Side-chain changes in an antibody Fv against Alteromonas P-II

A lone lysine stands among the acidic, polar and hydrophobic residues of a largely helical patch on our target, nitrogen regulatory protein P-II from Alteromonas. Every structure and binding effect here is a computed prediction, with no experiment behind it.

Target sequence: MDKSQLLTLFIDKEMEADVVDCLIQFDGVSGFTVSTCFGFSRESVHLNKAEQVAGGRHMLKVEVIHSSEHAQGMLQSLKALNGRNAIRYTITPVFDEGHIVQKTL

Starting Fv: VH: QVQLVQSGAEVKKPGASVKVSCKAFGYTFIRYNIHWVRQAPGQGLEWVGWISPFLGRAKYAQKFQGRVTMTRDTSISTAYMELSRLRSDDTAVYYCARFPQDTGLAESGVWGQGTMVTVSS VL: DIQMTQSPSSVSASVGDRVTIACRASQDVDLFLNWYQQRPGKAPQLLIYAASTLQSGVPSRFSGSGSGTDFTLTINSLQPEDFATYYCQQGLQGTATFGGGTKLEIK

Here is the predicted structure of the unmutated complex.
């Protein structure tokens, strides 16, 4: 039984193109959103020069609503990518989703 | 009936350039990278690079960096590979291909019929 | 670039035999390893992706195994149509590198 869920990724900005291409190419995804964020971590991370000055990381948050049967395929596809830091992700349930279609006058 | 159809054979002189086209049918062109692979007569497969039709960005094998350019025209679902400063050891069949996605959910890998490029003086 | 080493470069076998082809990557490629079959004069065709997953329509006599750096393609009970050249290919880091190929010939 397939259920809707949300995959959230936190990626370094230089990974944007690789992640976008990966997600566009995955048949189980109808769309996704990308937003900017600024992240802090106590774990071992590789900071670039601007990040060293700022004390944190300029990152992108990528949100993908998908059917639960596709989750492992997406994670495997993303595992093939190369990056400075590992991709942190979460998967959370989605109780309801859809498109609100306005009436055309 | 996913299909990749390539342009016809080319004969070139050393120092010239060649541009091979690859037209996609039966699928959403922007959703899959197009890889280019060549095979010299009697030799193995050699990866040249790929292009993302969605973003128009490309990655090239180190051996070809500086001599190859990959482009696409999304309005006609066509990818292009241009190889410059040709030498005799560039003589090969050039394939375009759609490789399998790592997800295991997509259509099988699809290859074009190949384009013979002959470089001779 | 990741180097892919295939062995043997050729093998002679009879119909009904079992053949094993090895592929080694210069770096850990996890499960991102594909196998292709190429008949003379034809474009390559996918047999196996993700190291061990059979492509749709591929006979069950083909199997793949391995992870990391060492991979194996096995063909059980060879058929006449299996005499071809076989290539491994890695897909890690958005690149693709092929092994040198293994030509499978009739004994």
């Amino acid at each position: 039984m397939d259920k809707s869920q949300l995959l959230t990724l936190f990626i370094d900005k230089e990974m944007e193109a690789d992640v976008v291409d990966c997600l566009i190419q995955f048949d189980g995804v109808s769309g996704f959103t990308v937003s900017t964020c600024f992240g802090f971590s106590r774990e071992s991370v590789h900071l670039n020069k601007a990040e060293q000055v700022a004390g944190g990381r300029h990152m992108l948050k990528v949100e993908v609503i998908h059917s639960s049967e596709h989750a492992q395929g997406m994670l495997q596809s993303l595992k093939a990518l190369n990056g400075r830091n590992a991709i942190r992700y979460t998967i959370t349930p989605v109780f309801d989703e859809g498109h609100i279609v306005q009436k055309t006058l | 009936q996913v299909q990749l159809v390539q342009s016809g054979a080319e004969v070139k002189k050393p120092g010239a350039s060649v541009k091979v086209s690859c037209k996609a049918f039966g699928y959403t062109f922007i959703r899959y990278n197009i890889h280019w692979v060549r095979q010299a007569p009697g030799q193995g497969l050699e990866w040249v690079g790929w292009i993302s039709p969605f973003l128009g960005r490309a990655k090239y094998a180190q051996k070809f960096q500086g001599r190859v350019t990959m482009t696409r025209d999304t309005s006609i679902s066509t990818a292009y590979m241009e190889l410059s400063r040709l030498r005799s050891d560039d003589t090969a069949v050039y394939y375009c291909a759609r490789f399998p996605q790592d997800t295991g959910l997509a259509e099988s890998g699809v290859w074009g019929q190949g384009t013979m490029v002959t470089v001779s003086s | 670039d990741i180097q892919m080493t295939q062995s043997p470069s050729s093998v002679s076998a009879s119909v009904g035999d079992r053949v094993t082809i090895a592929c080694r990557a210069s770096q850990d490629v996890d499960l991102f390893l594909n196998w292709y079959q190429q008949r003379p004069g034809k474009a390559p065709q996918l047999l196996i992706y993700a190291a061990s997953t059979l492509q749709s329509g591929v006979p069950s006599r083909f199997s793949g195994s391995g992870s990391g750096t060492d991979f194996t393609l096995t063909i059980n009970s060879l058929q006449p149509e299996d005499f071809a050249t076989y290539y491994c290919q890695q897909g890690l880091q958005g690149t693709a590198t092929f092994g040198g190929g293994t030509k499978l010939e009739i004994k």

Numbering runs sequentially along each chain, without an antibody scheme. Binder residues are marked heavy or light, and unmarked residues are the target's. Each candidate is made from the parent sequence, meaning the best design so far.

Candidate 1. Heavy I30M/light D30Y alters the first binding loop of each chain, CDR-H1 and CDR-L1. The starting Fv has no reliable placement on the target, so the old contacts are unknown. The pair is a predicted loss for binding. This variant cannot be placed either, which leaves the loss unexplained.

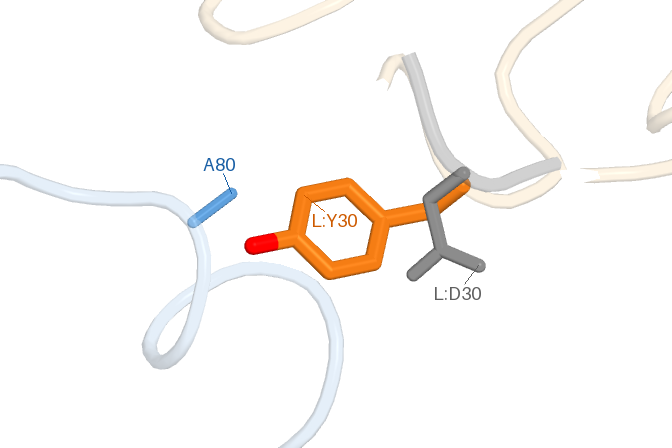
Light D30Y near target A80, with the old binder laid onto the new pose, the old side chain gray, the new one orange and the target blue. In every panel, a dashed line is a polar contact in that particular model; the text follows the consensus of the predictions, so the two can differ.

Candidate 2. Light G94M gives a CDR-L3 glycine, also without known contacts, a long hydrophobic side chain. What it does to predicted binding is leave it about as is. The pose remains uncertain, and the parent sequence stays.

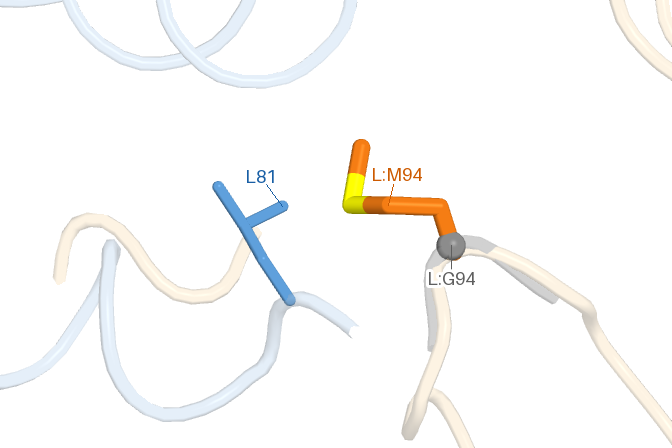
Light G94M beside target L81.

Candidate 3. Heavy D102G removes a CDR-H3 carboxylate whose partners cannot be assigned. Toward the target, this variant is the stronger binder in the model, and it becomes the parent sequence. A pose now emerges, with the glycine grazing Q76 and S77. Perhaps aspartate is too bulky, or too costly to strip of water, so close to that helix.

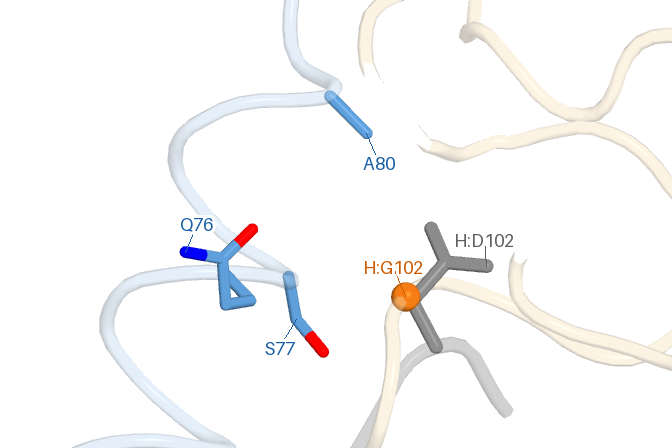
Heavy D102G with target Q76, S77 and A80.

Candidate 4. Light T53S/Q93G changes a CDR-L2 threonine with no lasting contact and a CDR-L3 glutamine that rests on L81 and hydrogen-bonds to A80, backbone to backbone. Predicted association is on par with the parent sequence, which is kept. Glycine loses the L81 contact but retains the hydrogen bond, suggesting that the main chain matters more than the glutamine side chain.

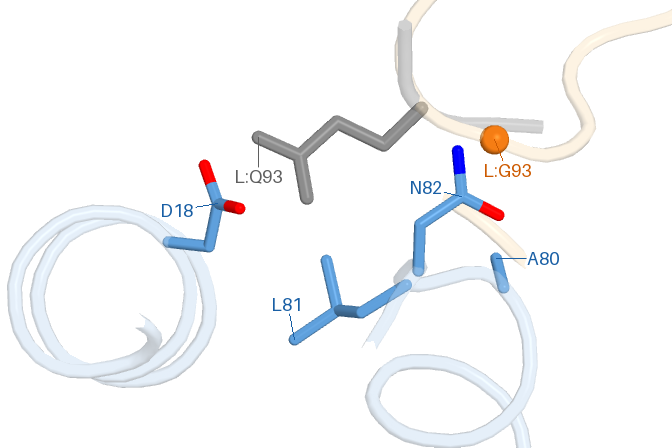
Light Q93G with target D18, A80, L81 and N82.

Candidate 5. Light L31N/Q93H replaces that same glutamine, along with a CDR-L1 leucine that has no steady partner. By the model's reckoning this is a stronger binder, and both changes carry forward. Histidine keeps the A80 bond and leans on N82, while heavy R31 settles against D27. The asparagine makes no steady contact here, so histidine offers the more visible explanation, though the two cannot be separated.

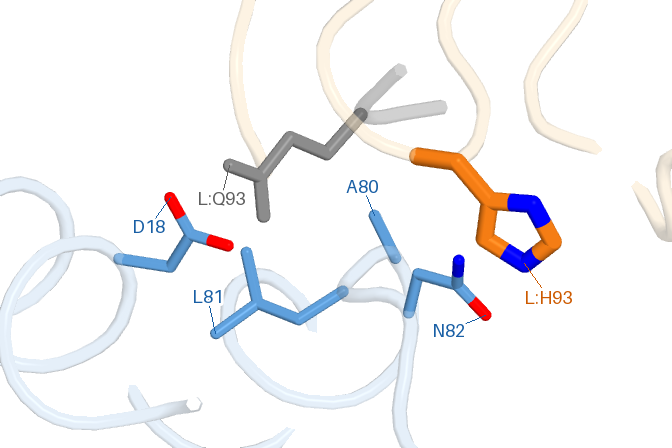
Light Q93H with target D18, A80, L81 and N82.

Candidate 6. Heavy K59H/light F32H changes a CDR-H2 lysine salt-bridged to D18 and a CDR-L1 phenylalanine lying against K79 and A80. It is a large predicted loss for binding, and no dependable pose remains. Histidine is mostly uncharged and more polar than phenylalanine, so it may substitute poorly at either site.

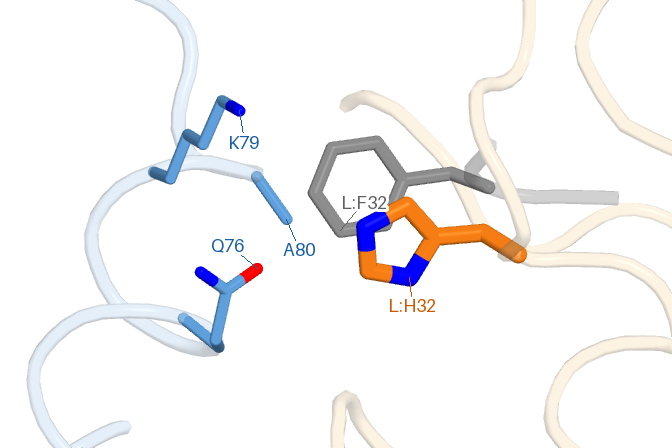
Light F32H with target Q76, K79 and A80.

Candidate 7. Light D30S/H93G removes the aspartate paired with K79 and the histidine that meets A80 and N82. Its computed effect is to weaken binding. Serine only brushes Q76 and glycine scarcely reaches A80. Heavy R31 also loses its packing against D27, and heavy Q101 its hydrogen bond to Q25, so losing these light-chain contacts may shift the whole Fv.

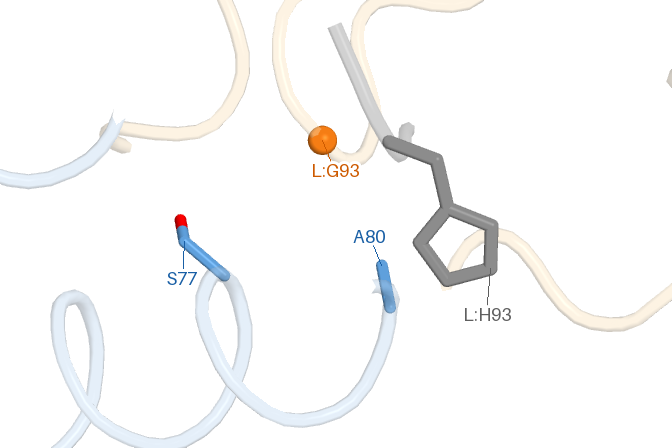
Light H93G near target S77 and A80, with the old binder laid onto the new pose.

Candidate 8. Heavy R57W replaces a CDR-H2 arginine that lies along A17 and D18, hydrogen-bonds to the A17 backbone and forms salt bridges with D18 and D21. The variant is by far the weaker binder in the prediction and cannot be placed reliably. Tryptophan brings bulk without positive charge, probably a poor match for two carboxylates.

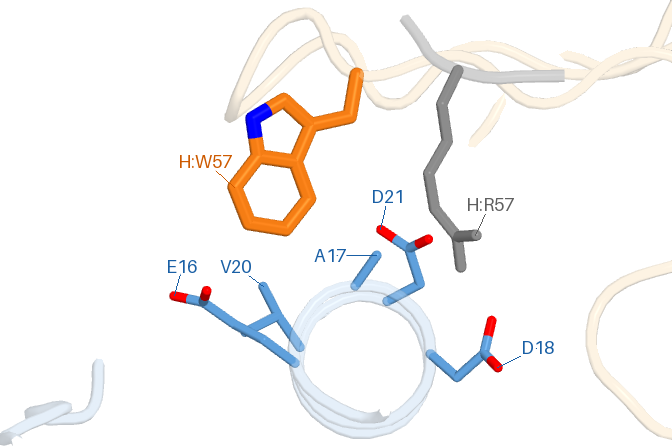
Heavy R57W with target E16, A17, D18, V20 and D21.

Candidate 9. Heavy N33K/light D30E lengthens both a CDR-H1 residue that just reaches D21 and the acid paired with K79. Modelled association is level with the parent sequence, and neither change is kept. Lysine now rests against D21, while glutamate lies along K79 and preserves the salt bridge. That bridge appears to tolerate either acid.

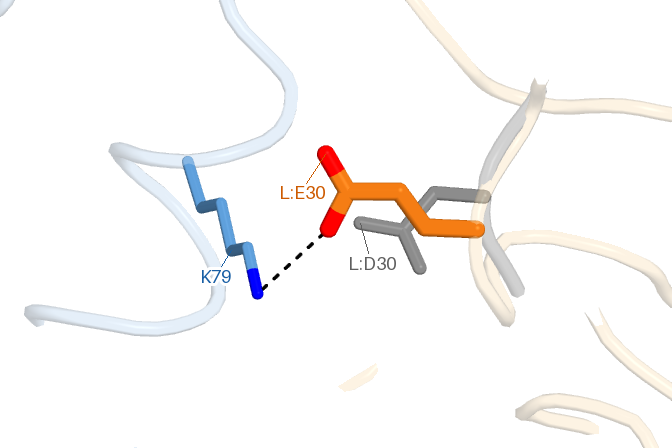
Light D30E beside target K79.

Candidate 10. Heavy N33S/light F32D shortens the asparagine near D21 and swaps the ring against K79 and A80 for an acid. The model makes this a much weaker binder, with no trustworthy pose. Aspartate could in principle pair with K79, but lost aromatic packing may outweigh that, and the serine may contribute too.

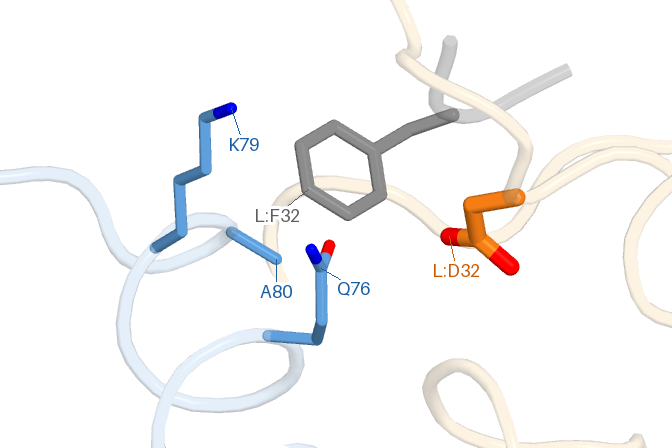
Light F32D with target Q76, K79 and A80.

Candidate 11. Heavy F54S/L55G trims the tip of CDR-H2, where phenylalanine covers V20 and I24 and leucine covers A17, V20 and D21. This is a loss for predicted binding. Serine finds a hydrogen bond to D21, but glycine holds no contact. The polar gain apparently cannot repay uncovering the hydrophobic face of the helix.

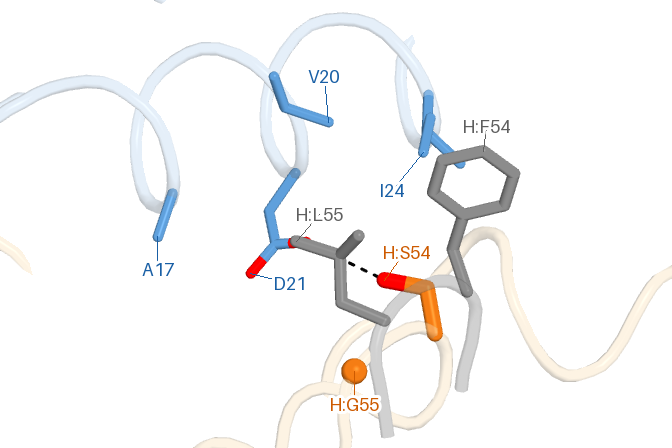
Heavy F54S/L55G with target A17, V20, D21 and I24.

Candidate 12. Heavy R31A/light F32S removes the CDR-H1 arginine that lies against and charge-pairs with D27, together with the ring on K79 and A80. What this does to computed binding is weaken it sharply. The pose becomes uncertain, and either the missing charge or the missing ring could be responsible.

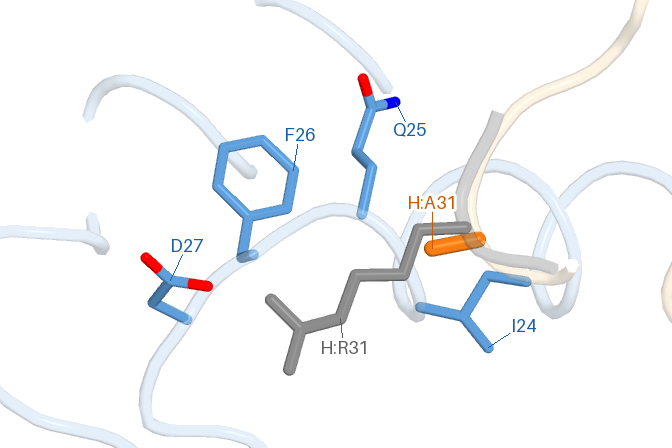
Heavy R31A with target I24, Q25, F26 and D27, the variant laid onto the earlier design's pose.

Candidate 13. Heavy L55M/R57M puts methionines in place of the leucine over A17, V20 and D21 and the arginine bridging D18 and D21. This variant is predicted to be much the weaker binder, with no settled placement. Methionine has much of arginine's reach but no charge, so I suspect the lost salt bridges, although this pair does not isolate them.

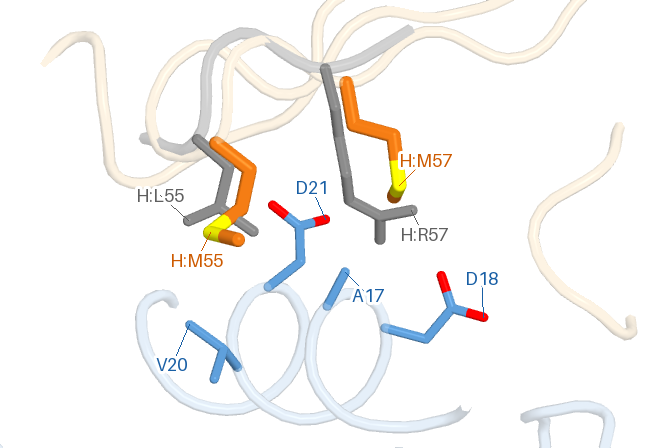
Heavy L55M/R57M with target A17, D18, V20 and D21.

Candidate 14. Heavy L55Y/light G94M enlarges that same leucine and a glycine that only skims A80. Predicted association is favored over the parent sequence, and both changes are kept. Tyrosine still covers A17, V20 and D21, methionine reaches L81, and heavy Y32 gains a hydrogen bond to the Q25 backbone. Fuller packing at either site could explain this. Light G94M alone looks neutral in candidate 2, but that background lacks a defined pose.

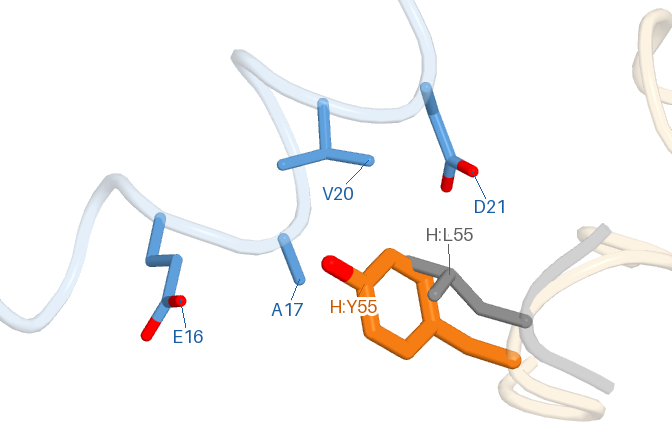
Heavy L55Y with target E16, A17, V20 and D21.

Candidate 15. Heavy W50L/S52H changes a CDR-H2 tryptophan that grazes D18 and a serine hydrogen-bonded to D21. By the model's reckoning it is a far weaker binder. Histidine keeps the bond and presses against D21, while leucine holds no contact. Heavy K59 gains a salt bridge to D18, but heavy F54 loses its packing with V20, and heavy R57 with D18. Histidine may crowd the loop, or tryptophan may be needed to support it.

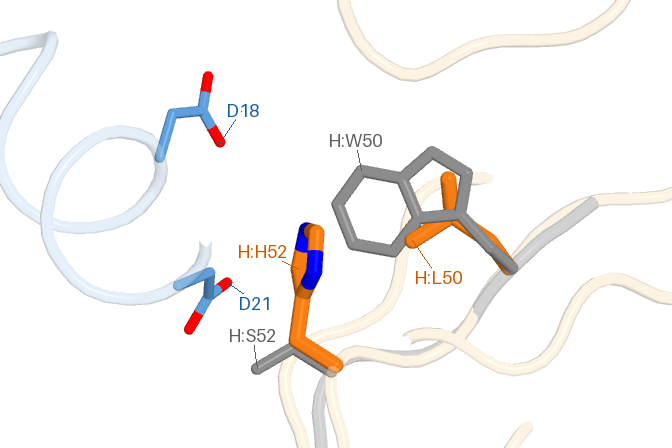
Heavy W50L/S52H with target D18 and D21.

Candidate 16. Heavy Y55M/light D30R replaces the tyrosine over A17, V20 and D21 and reverses the charge facing K79. The pair is a large loss for modelled binding. Methionine keeps the tyrosine's partners, but arginine hardly meets K79. Heavy Y32 loses its Q25 bond, although heavy K59 pairs with D18. Trading a salt bridge for like charges is a plausible cause, and losing the ring may add to it.

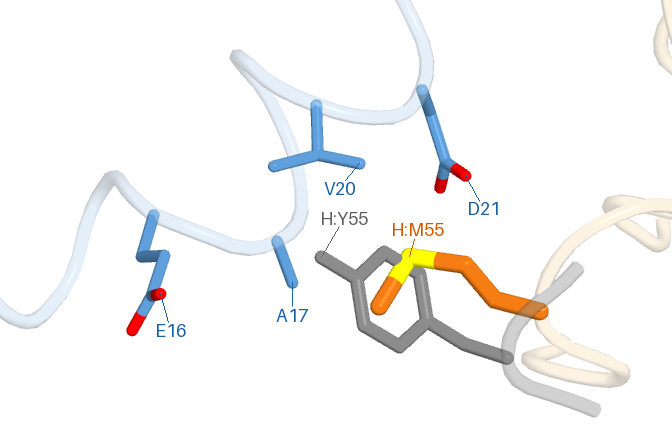
Heavy Y55M with target E16, A17, V20 and D21.

Candidate 17. Heavy Y32R/N33L changes CDR-H1 neighbors: a tyrosine that rests on Q25 and bonds to its backbone, and the asparagine at the edge of D21. The predicted effect is to strengthen binding, and both enter the parent sequence. Arginine lies against Q25 and hydrogen-bonds to it, while leucine packs against D21. Better filling may help, as may positive charge near an acidic surface.

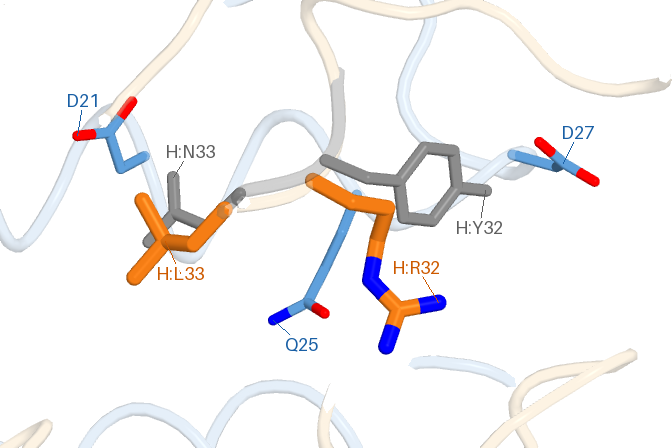
Heavy Y32R/N33L with target D21, Q25 and D27.

Candidate 18. Heavy R57A cuts the arginine engaging A17, D18 and D21 back to a methyl group. This variant is the weaker binder in the computation, so the parent sequence stands. Alanine holds no target contact, which suggests that the arginine's own interactions matter, beyond any trouble from tryptophan's bulk in candidate 8.

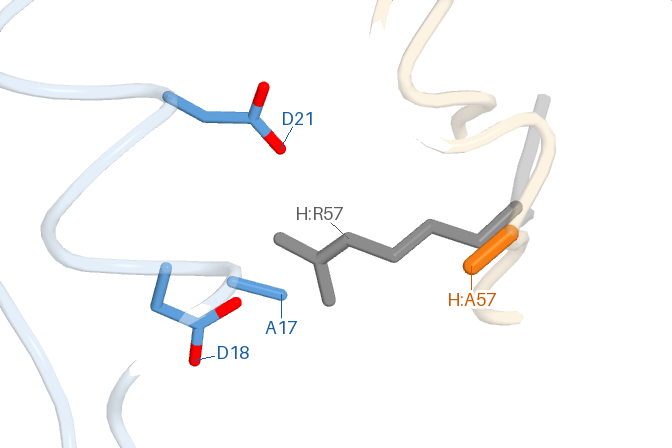
Heavy R57A with target A17, D18 and D21.

The best design is candidate 17, carrying heavy Y32R/N33L/L55Y/D102G and light L31N/Q93H/G94M. It is predicted to bind far better than the start, with moderate confidence in the modelled interface.

Its sequence: VH: QVQLVQSGAEVKKPGASVKVSCKAFGYTFIRRLIHWVRQAPGQGLEWVGWISPFYGRAKYAQKFQGRVTMTRDTSISTAYMELSRLRSDDTAVYYCARFPQGTGLAESGVWGQGTMVTVSS VL: DIQMTQSPSSVSASVGDRVTIACRASQDVDNFLNWYQQRPGKAPQLLIYAASTLQSGVPSRFSGSGSGTDFTLTINSLQPEDFATYYCQQGLHMTATFGGGTKLEIK

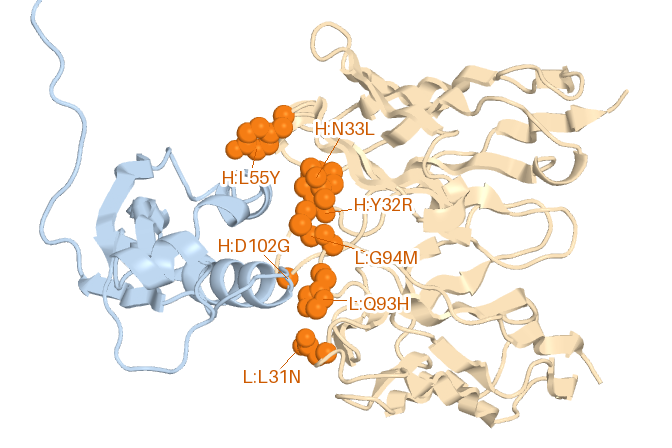
The whole final complex, with the target pale blue, the binder pale orange and side chains that differ from the start as orange spheres.

Along the target's stretch from A17 to D27, the predictions favor positive charge beside hydrophobic cover. Heavy R57 pairs with D18 and D21 and has the clearest support from single changes. Heavy R31 pairs with D27, heavy R32 bonds to Q25, and the small heavy S52 bonds to D21. Aromatic heavy F54 and Y55 cover A17, V20 and I24, while heavy L33 lies against D21 and heavy L105 against Q25 and F26.

From Q76 to N82, they favor an acid at light 30 facing K79, phenylalanine at light 32, and glycine at heavy 102 where the loop passes the helix. Light N31 bonds to Q76 in the final model, light L92 and the light H93 backbone meet A80, and light M94 reaches L81 and D18.

The predictions disfavor replacing heavy R57, shrinking the CDR-H2 tip, combining a smaller heavy 50 with a larger heavy 52, making light 32 polar, and removing or reversing the charge at light 30. Except for heavy R57, these cautions rest on paired changes, so each position's share remains an inference.